Reading a nanobody interface on a hexapeptide-repeat protein, one substitution at a time

The target is a transferase hexapeptide (six repeat-containing) protein from Plantibacter, and the binder is a nanobody, a single antibody domain that binds mainly through three loops, CDR1, CDR2 and CDR3.

Target sequence: MARVYEEIEGRTGEVERYRHHPNGKGMVAARALIDPSAFIERTTFVEADADIRANAWIGAGTWIDRSAVIGEGAFIGANVHIGERCVIGRGARVGSDARLGADVQVAHGASVDRDARVADRTVVGSERPVMTEPTVRQTNRAPRRPRANGTDRFGKAA
Starting binder sequence: QVQLVESGGGSVQAGGSLRLSCAASGKTSSIKTMGWFRQAPGKEREGVAALIKPGDKKYYADSVKGRFTVSLDNAKNTVYLQMNSLKPEDTALYYCAASRFFVFDLSSSEDFDYWGQGTQVTVSA

Here is the predicted structure of the unmutated complex.
């Protein structure tokens, strides 16, 4: 391992550090909180202050923006953009090629269809995620693993 | 199916500046990373600078940090390389490259899907 962090310059010249997450090799900001059990596929990018909880499964080419929370056991497909400060509930599923705006909330167990375009501040599902609980390990709960290997019919990125 | 066309190369004296452009066309919405590579005669191709489109994240080879700046005009799908304080060792054929992936390692040219034909930069002492 020749280098643990890559230093990357942002739009205004600020330098942030990123590393490969061991489980899946996705690129994650040094300031992101990533549970070791979370799977983050190579070519996915996780920004600072994001919180990726246990057993989350995040597909390839996805962009998890700043301060987003990905709940325990959640499945995020390929080529998805999760906007800033989004909260993806426990066990929720976000289909490939979906784009979620800022401050979107996806209820526990709810689904966002592939190719969906979800506006800022939208609440998906009838219930909001519980935000006051600490991360809880769910050893008897298997994460869902969608096999969205193919390019989505959309082919778009955020 | 992305096409990349470089321009802006030329000859300049040491200490001078040049600005390279790379216009992308075709299915550009799939492109997440754009970058610049260079190859001097008799040498292996090396990465110079790259830009990851979300957030305009930029990174550079150590040999060019502080002298070169990469930038993107998203409306025109054009990436630029501003090359300042040029040195004779910067002489090379400069290639634009693009990837459908977030690529954070300039040594991995294999992760770039599309390549331009190159534009020559010659820096005289």

Residues are numbered sequentially along each chain, not by an antibody scheme. All structures and outcomes here are computed from modelled interfaces; none is measured.

The site on the target mixes greasy and charged patches. Ile8, Met27, Phe45 and Trp63 offer hydrophobic surface, while Glu6, Glu9, Glu47, Arg11, Arg42 and Arg66 bring charge. In the starting model, binder Phe102 and Phe104 in CDR3 cover the greasy part, with Phe101 against target Thr43. In CDR2, binder Pro54 rests on Trp63, Asp56 pairs with Arg11, Lys57 pairs with Glu47, and the backbone of Lys58 hydrogen-bonds to the backbone of Glu9. Binder Lys32 in CDR1 hydrogen-bonds to Asn79, and Asp111 in CDR3 pairs with Arg42. Each round below changes the template, meaning the best design so far.

What happens when CDR3 takes R100D/F104G/D105N?
Result: predicted affinity is essentially unchanged, and the template stays. Phe104 had lain against target Ile8, Met27 and Phe45; Gly104 only brushes Met27. Asp100 and Asn105 add slight touches, to Asn79 and to His20 and Arg42. Elsewhere, binder Ile52 now meets Phe45, and Phe101 reaches Ala60 and Gly61. These new contacts may offset the lost ring.

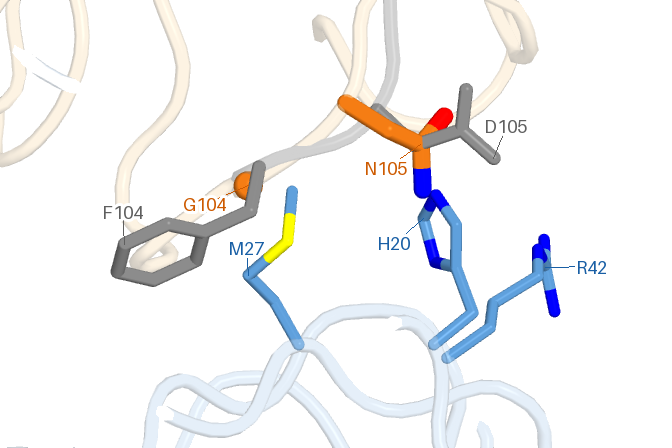
F104G and D105N near target His20, Met27 and Arg42, with the old side chain gray, the new one orange and the target's residues blue. Dashes in these pictures mark polar contacts in a single prediction; the description keeps to bonds found in a majority of the models.

What does P54V/D56Q/K57H/D111L do, with three changes in CDR2 and one in CDR3?
Result: the modelled interaction gets weaker, so the template stays. Pro54 had covered Trp63, Asp56 and Asp111 had paired with Arg11 and Arg42, and Lys57 had joined Glu47 while touching Ile8 and Phe45. The model gives no trustworthy placement for the replacements. Histidine usually carries less positive charge than lysine, which may weaken the attraction to Glu47, but four changes arrive together.

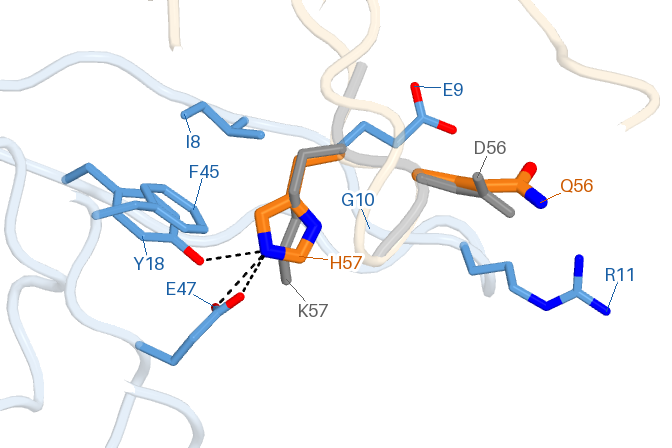
D56Q and K57H near target Ile8, Glu9, Gly10, Arg11, Tyr18, Phe45 and Glu47.

What about D56G/K57R in CDR2 with F104N/E110T in CDR3?
Result: predicted affinity falls sharply, and the template is kept. Asp56 loses its charge, Lys57 becomes a larger residue of the same charge, and Glu110 had no steady contact to lose. At 104, a polar asparagine replaces a ring that sat among Ile8, Met27 and Phe45, a plausible mismatch. The new arrangement is too uncertain to read contacts from, and the substitutions cannot be separated.

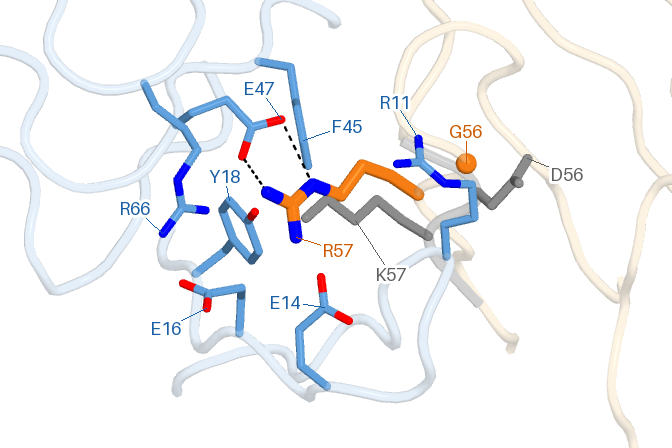
D56G and K57R near target Arg11, Glu14, Glu16, Tyr18, Phe45, Glu47 and Arg66.

What does K58Q do on its own in CDR2?
Result: the modelled interaction gets much weaker, and the template stays. This substitution is alone, so the loss belongs to it. Lys58's listed contact is between its backbone and that of Glu9, which glutamine could in principle also make, so the contacts do not fully explain the fall. A likely factor is the lost positive charge beside an acidic residue.

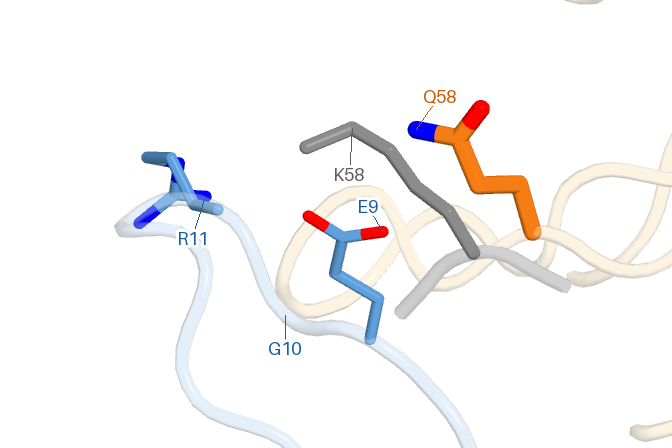
K58Q near target Glu9, Gly10 and Arg11.

What follows from S30Y in CDR1 with F101L/F102L/F104R in CDR3?
Result: predicted affinity drops by a large margin, leaving the template as it was. Ser30 had no steady contact. Phe101 had met Thr43, Phe102 had covered Phe45, Gly61 and Trp63, and Phe104 had filled the space by Ile8, Met27 and Phe45. No reliable new placement emerges. Putting charged arginine among those greasy residues probably costs something, though its share is unknown.

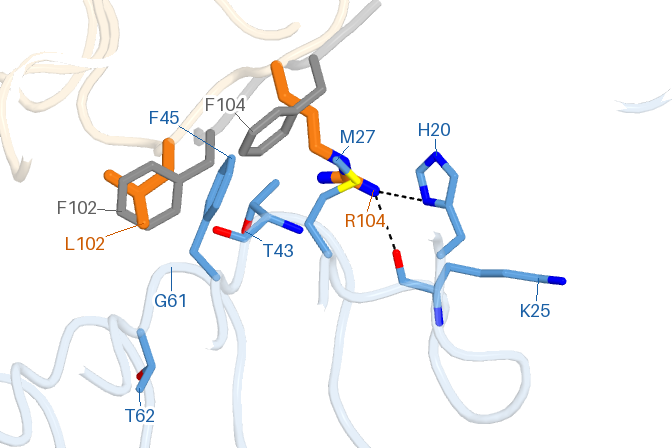
F102L and F104R near target His20, Lys25, Met27, Thr43, Phe45, Gly61 and Thr62.

What does P54S/K57Y/K58Y in CDR2 do together with F104L in CDR3?
Result: the modelled interaction weakens greatly; the template does not change. Two neighbouring lysines become tyrosines, so Lys57's charge pairing with Glu47 is no longer possible, which may be part of the loss. Serine gives Trp63 less to rest against than proline, while leucine at 104 stays hydrophobic. The model is unsure how the altered loops sit, and no single substitution can be blamed.

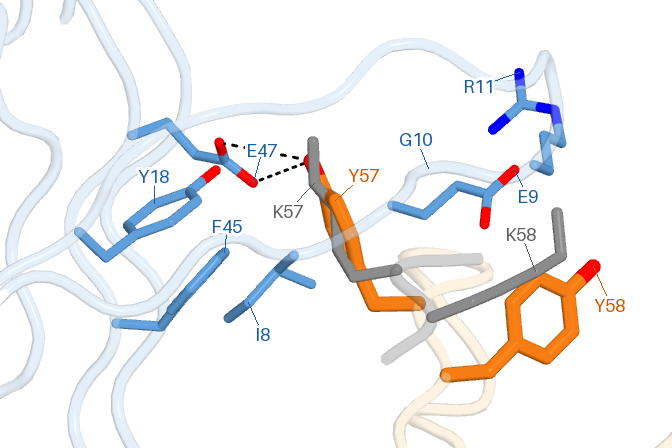
K57Y and K58Y near target Ile8, Glu9, Gly10, Arg11, Tyr18, Phe45 and Glu47.

What about K32L in CDR1 with K57R/Y59K in CDR2?
Result: predicted affinity falls, and the template stays. Lys32 had hydrogen-bonded to Asn79, something leucine's side chain cannot do, so that loss is one likely contributor. Arg57 keeps the positive charge that faced Glu47, and Tyr59 had only grazed Glu7. No dependable new contacts can be described, so the three effects remain tangled.

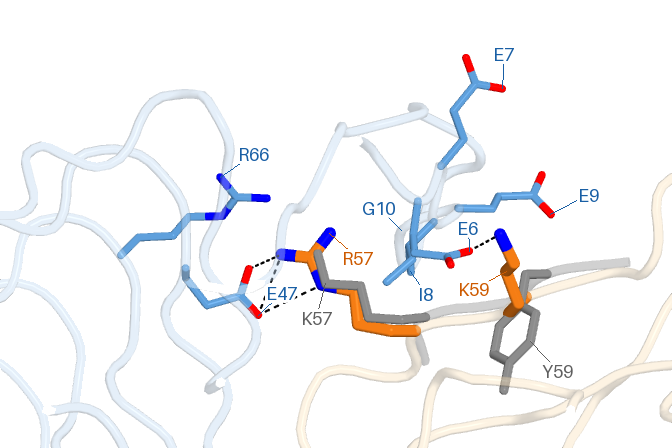
K57R and Y59K near target Glu6, Glu7, Ile8, Glu9, Gly10, Glu47 and Arg66.

What does S29K do in CDR1?
Result: the modelled interaction is as strong as before, no more and no less, and the template remains. Ser29 makes no steady contact with the target, and neither does Lys29. A charge added where nothing is firmly touched would be expected to matter little.

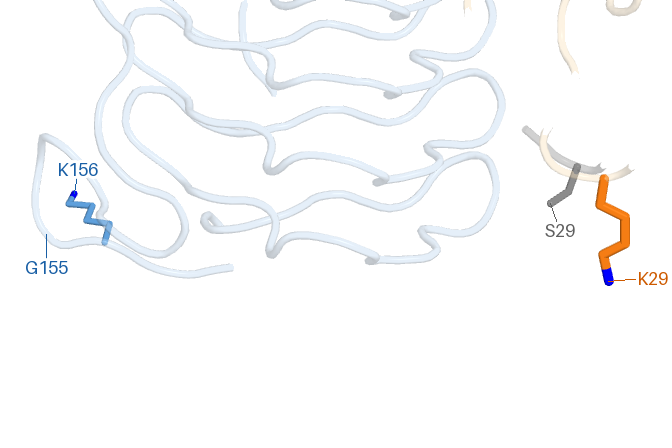
S29K near target Gly155 and Lys156.

What happens with P54I/D56A/K57E/Y59F, all in CDR2?
Result: predicted affinity falls steeply, so the template is retained. Lys57 had paired with Glu47; Glu57 would set negative against negative, a probable source of repulsion. Alanine also removes the charge that paired with Arg11, isoleucine replaces the proline on Trp63, and Phe59 loses tyrosine's hydroxyl. The model cannot place the new loop with confidence, and the four contributions stay mixed.

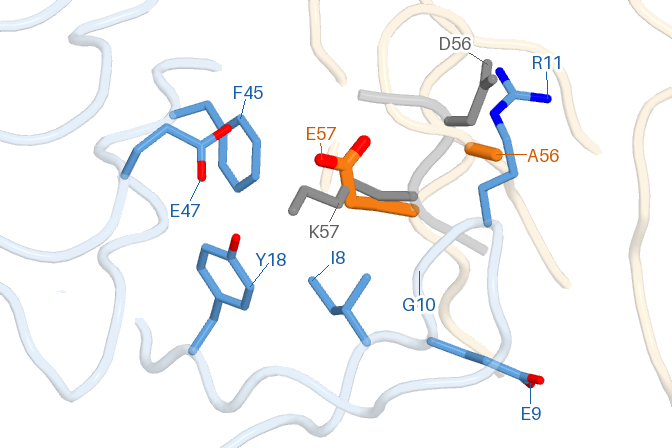
D56A and K57E near target Ile8, Glu9, Gly10, Arg11, Tyr18, Phe45 and Glu47.

What does L106R do in CDR3?
Result: the modelled interaction gets stronger, and the design with Arg106 becomes the template. Leu106 had no steady contact. Arg106 forms a salt bridge with target Glu6, a pairing of opposite charges that likely outweighs its closeness to Arg3. The Lys58 side chain also hydrogen-bonds to the backbone of Gly10, and Phe104 reaches Tyr18. One cost appears: binder Asp105 now lies near Glu6, negative beside negative.

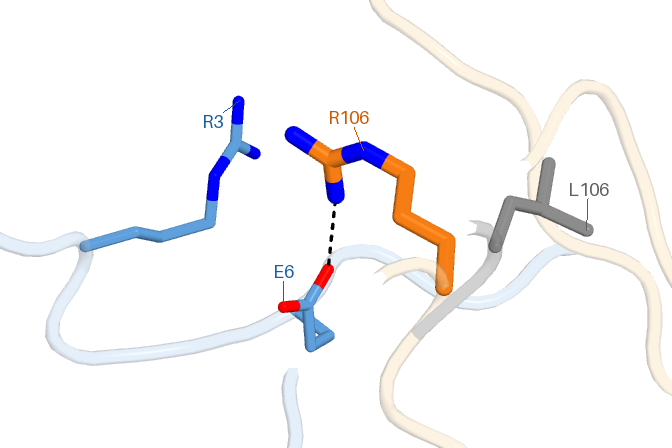
L106R near target Arg3 and Glu6.

On this template, what does D56L in CDR2 do with F102K/D111Y in CDR3?
Result: predicted affinity falls heavily, and the Arg106 template stays. Lys102 still lies on Trp63 but loses Phe45 and Gly61, perhaps because a flexible charged chain covers greasy surface less well than a ring. Leu56 only skims Glu9, Gly10 and Arg11, and Tyr111 trades the salt bridge with Arg42 for contact with Thr43. The hydrogen bonds from Lys32 to Asn79 and from Lys58 to Gly10 vanish too.

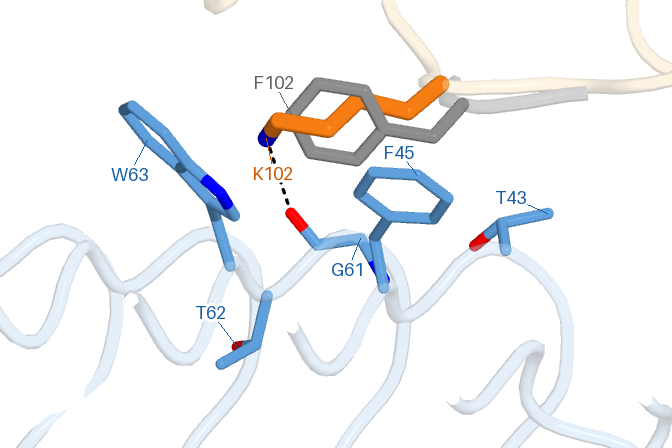
F102K near target Thr43, Phe45, Gly61, Thr62 and Trp63.

What does K58R in CDR2 do alongside F104I/S108G in CDR3?
Result: the modelled interaction strengthens, and this triple change enters the template. Arg58 keeps the backbone hydrogen bond to Glu9 but loses the side-chain bond to Gly10. Ile104 stays hydrophobic, touching Glu6, Ile8 and Met27 while giving up Tyr18 and Phe45. Residue 108 has no steady contact either way. Ile52 gains Phe45 and Trp63, whereas Lys57 loses Phe45, Tyr59 loses Ile8, and Gly55 loses a backbone bond to Arg11. This mixed ledger does not clearly explain the gain.

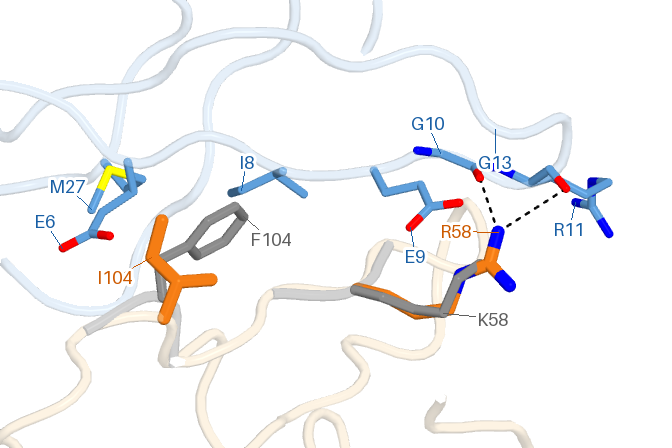
K58R and F104I near target Glu6, Ile8, Glu9, Gly10, Arg11, Gly13 and Met27.

What about D105I/S107H/F112W/D113P, spread along CDR3?
Result: predicted affinity rises, and all four substitutions are carried forward. Yet only His107 touches the target, and lightly, at His20, Met27 and Arg42. The clearer gains lie in CDR2, where Tyr59 hydrogen-bonds to Glu6 and lies against it, and Lys57 regains Phe45. Ile104 loses Ile8. The benefit may therefore be indirect, and the contacts do not show which substitution brings it.

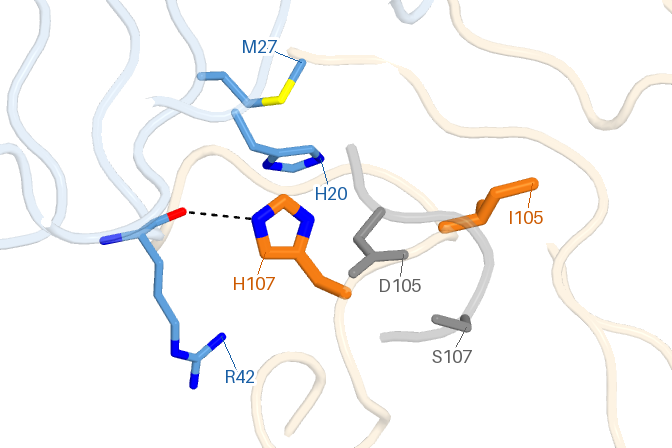
D105I and S107H near target His20, Met27 and Arg42.

What does D111N do in CDR3?
Result: predicted affinity holds level, and the template keeps Asp111. The aspartate forms a salt bridge with target Arg42; asparagine forms a hydrogen bond to the same residue. A polar side chain that still engages Arg42 is apparently an adequate stand-in, despite losing the charge.

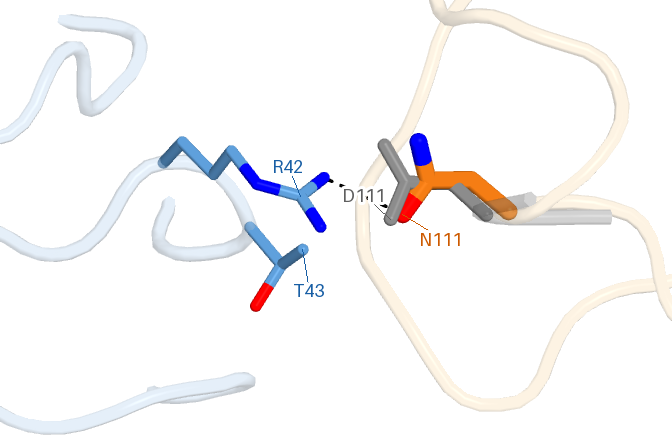
D111N near target Arg42 and Thr43.

What happens when CDR3 takes F102L/I104L/E110G?
Result: the modelled interaction becomes far weaker, so the template stays. Phe102 had touched Phe45, Gly61, Thr62 and Trp63, with a backbone hydrogen bond to Thr43; Leu102 keeps only Phe45 and Gly61. Leucine is smaller and lacks a ring, which probably explains the reduced cover. Leu104 keeps Glu6 and Met27 and adds Phe45, while Gly110 drops a slight touch on Arg42. Ile52 and Lys57 also lose Trp63.

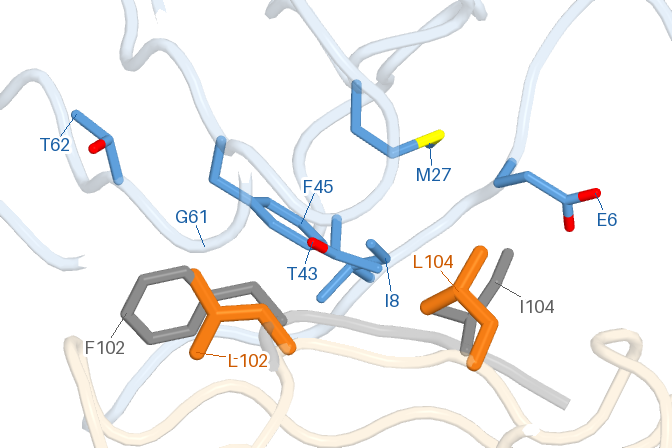
F102L and I104L near target Glu6, Ile8, Met27, Thr43, Phe45, Gly61 and Thr62.

What does D56G do by itself in CDR2?
Result: there is no real shift in predicted affinity, and the template keeps Asp56. The aspartate lies against Arg11, while Gly56 has only faint contact with Glu9, Gly10 and Arg11. Arg58 seems to compensate, gaining a salt bridge with Glu9 and side-chain hydrogen bonds to the backbones of Gly10 and Arg11. Against that, Ile52 and Lys57 lose Trp63, and Tyr60 loses Glu9.

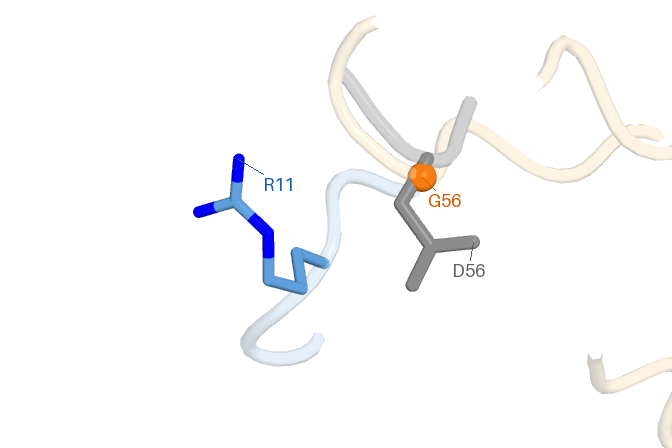
D56G near target Arg11.

What does K32H do in CDR1?
Result: the modelled interaction stays level, and the template keeps Lys32. The lysine hydrogen-bonds to Asn79 but sits near Arg99, positive beside positive. His32 instead hydrogen-bonds to target His81 and lies against it. One polar contact replaces another, which fits the even outcome.

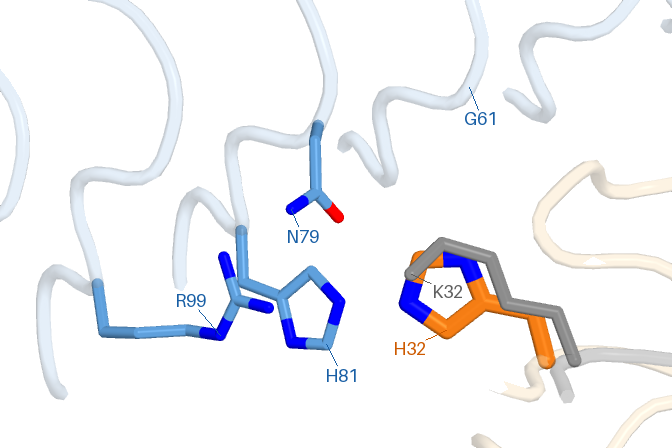
K32H near target Gly61, Asn79, His81 and Arg99.

What does I52K in CDR2 do with V103D/I104S/D111E in CDR3?
Result: predicted affinity falls by a wide margin, and the template stands. Ile52 had rested on Phe45 and Trp63, and Ile104 on Glu6 and Met27. Replacing both with polar or charged side chains likely forfeits greasy contact. Val103 had only grazed Thr43, and Glu111 keeps the charge that paired with Arg42. The resulting arrangement is not resolved well enough to divide the blame.

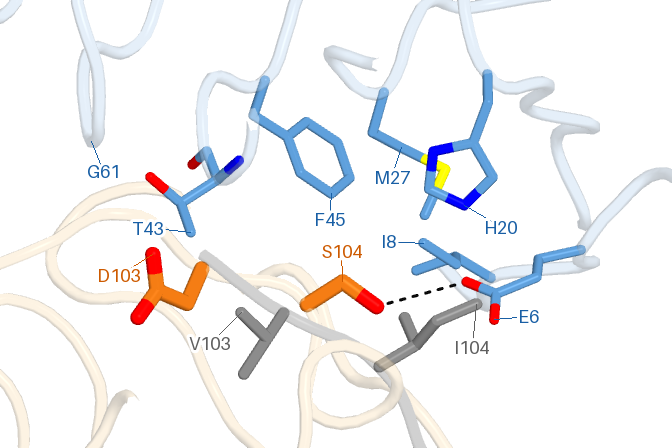
V103D and I104S near target Glu6, Ile8, His20, Met27, Thr43, Phe45 and Gly61.

The best design is therefore the template carrying L106R, K58R/F104I/S108G and D105I/S107H/F112W/D113P. Its predicted affinity is far above that of the starting binder, and its interface is modelled with confidence.

Final binder sequence: QVQLVESGGGSVQAGGSLRLSCAASGKTSSIKTMGWFRQAPGKEREGVAALIKPGDKRYYADSVKGRFTVSLDNAKNTVYLQMNSLKPEDTALYYCAASRFFVIIRHGSEDWPYWGQGTQVTVSA

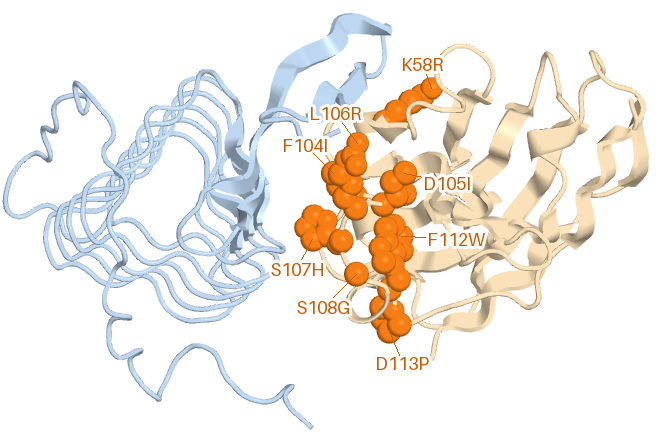
The whole final complex, with the target pale blue, the binder pale orange and the side chains that differ from the start shown as orange spheres.

What does this target want from a binder? The predictions favor a greasy centre ringed by well-matched charges. At 102, keep phenylalanine over Phe45, Gly61, Thr62 and Trp63: every round replacing it with leucine or lysine falls heavily, though always with other changes. At 104, a hydrophobic side chain looks best. Isoleucine is part of a gain, while asparagine, arginine and serine all appear in large losses; leucine does too, so greasiness alone is no guarantee, and glycine is tolerated in one combination. Ile52 suits Phe45 and Trp63, and lysine there belongs to a losing set.

For charge, Arg106 facing Glu6 is the clearest lesson, because that substitution is tested alone. Position 58 favors a positive residue near Glu9: glutamine alone is costly, while arginine belongs to an improving set. Lys57, between Glu47 and the greasy surface, is best left alone. Histidine, arginine, tyrosine and glutamate all appear there only in weakened designs, but never by themselves. Pro54 on Trp63 carries the same caution, since it changes only alongside Lys57.

Other positions are more forgiving. Lys32 to histidine, Asp56 to glycine and Asp111 to asparagine each leave the prediction level when made singly, as does a lysine at 29, away from any firm contact. Avoid polar or charged side chains against the greasy centre, negative charge facing the target's glutamates, and several simultaneous changes to residues that already hold the interface.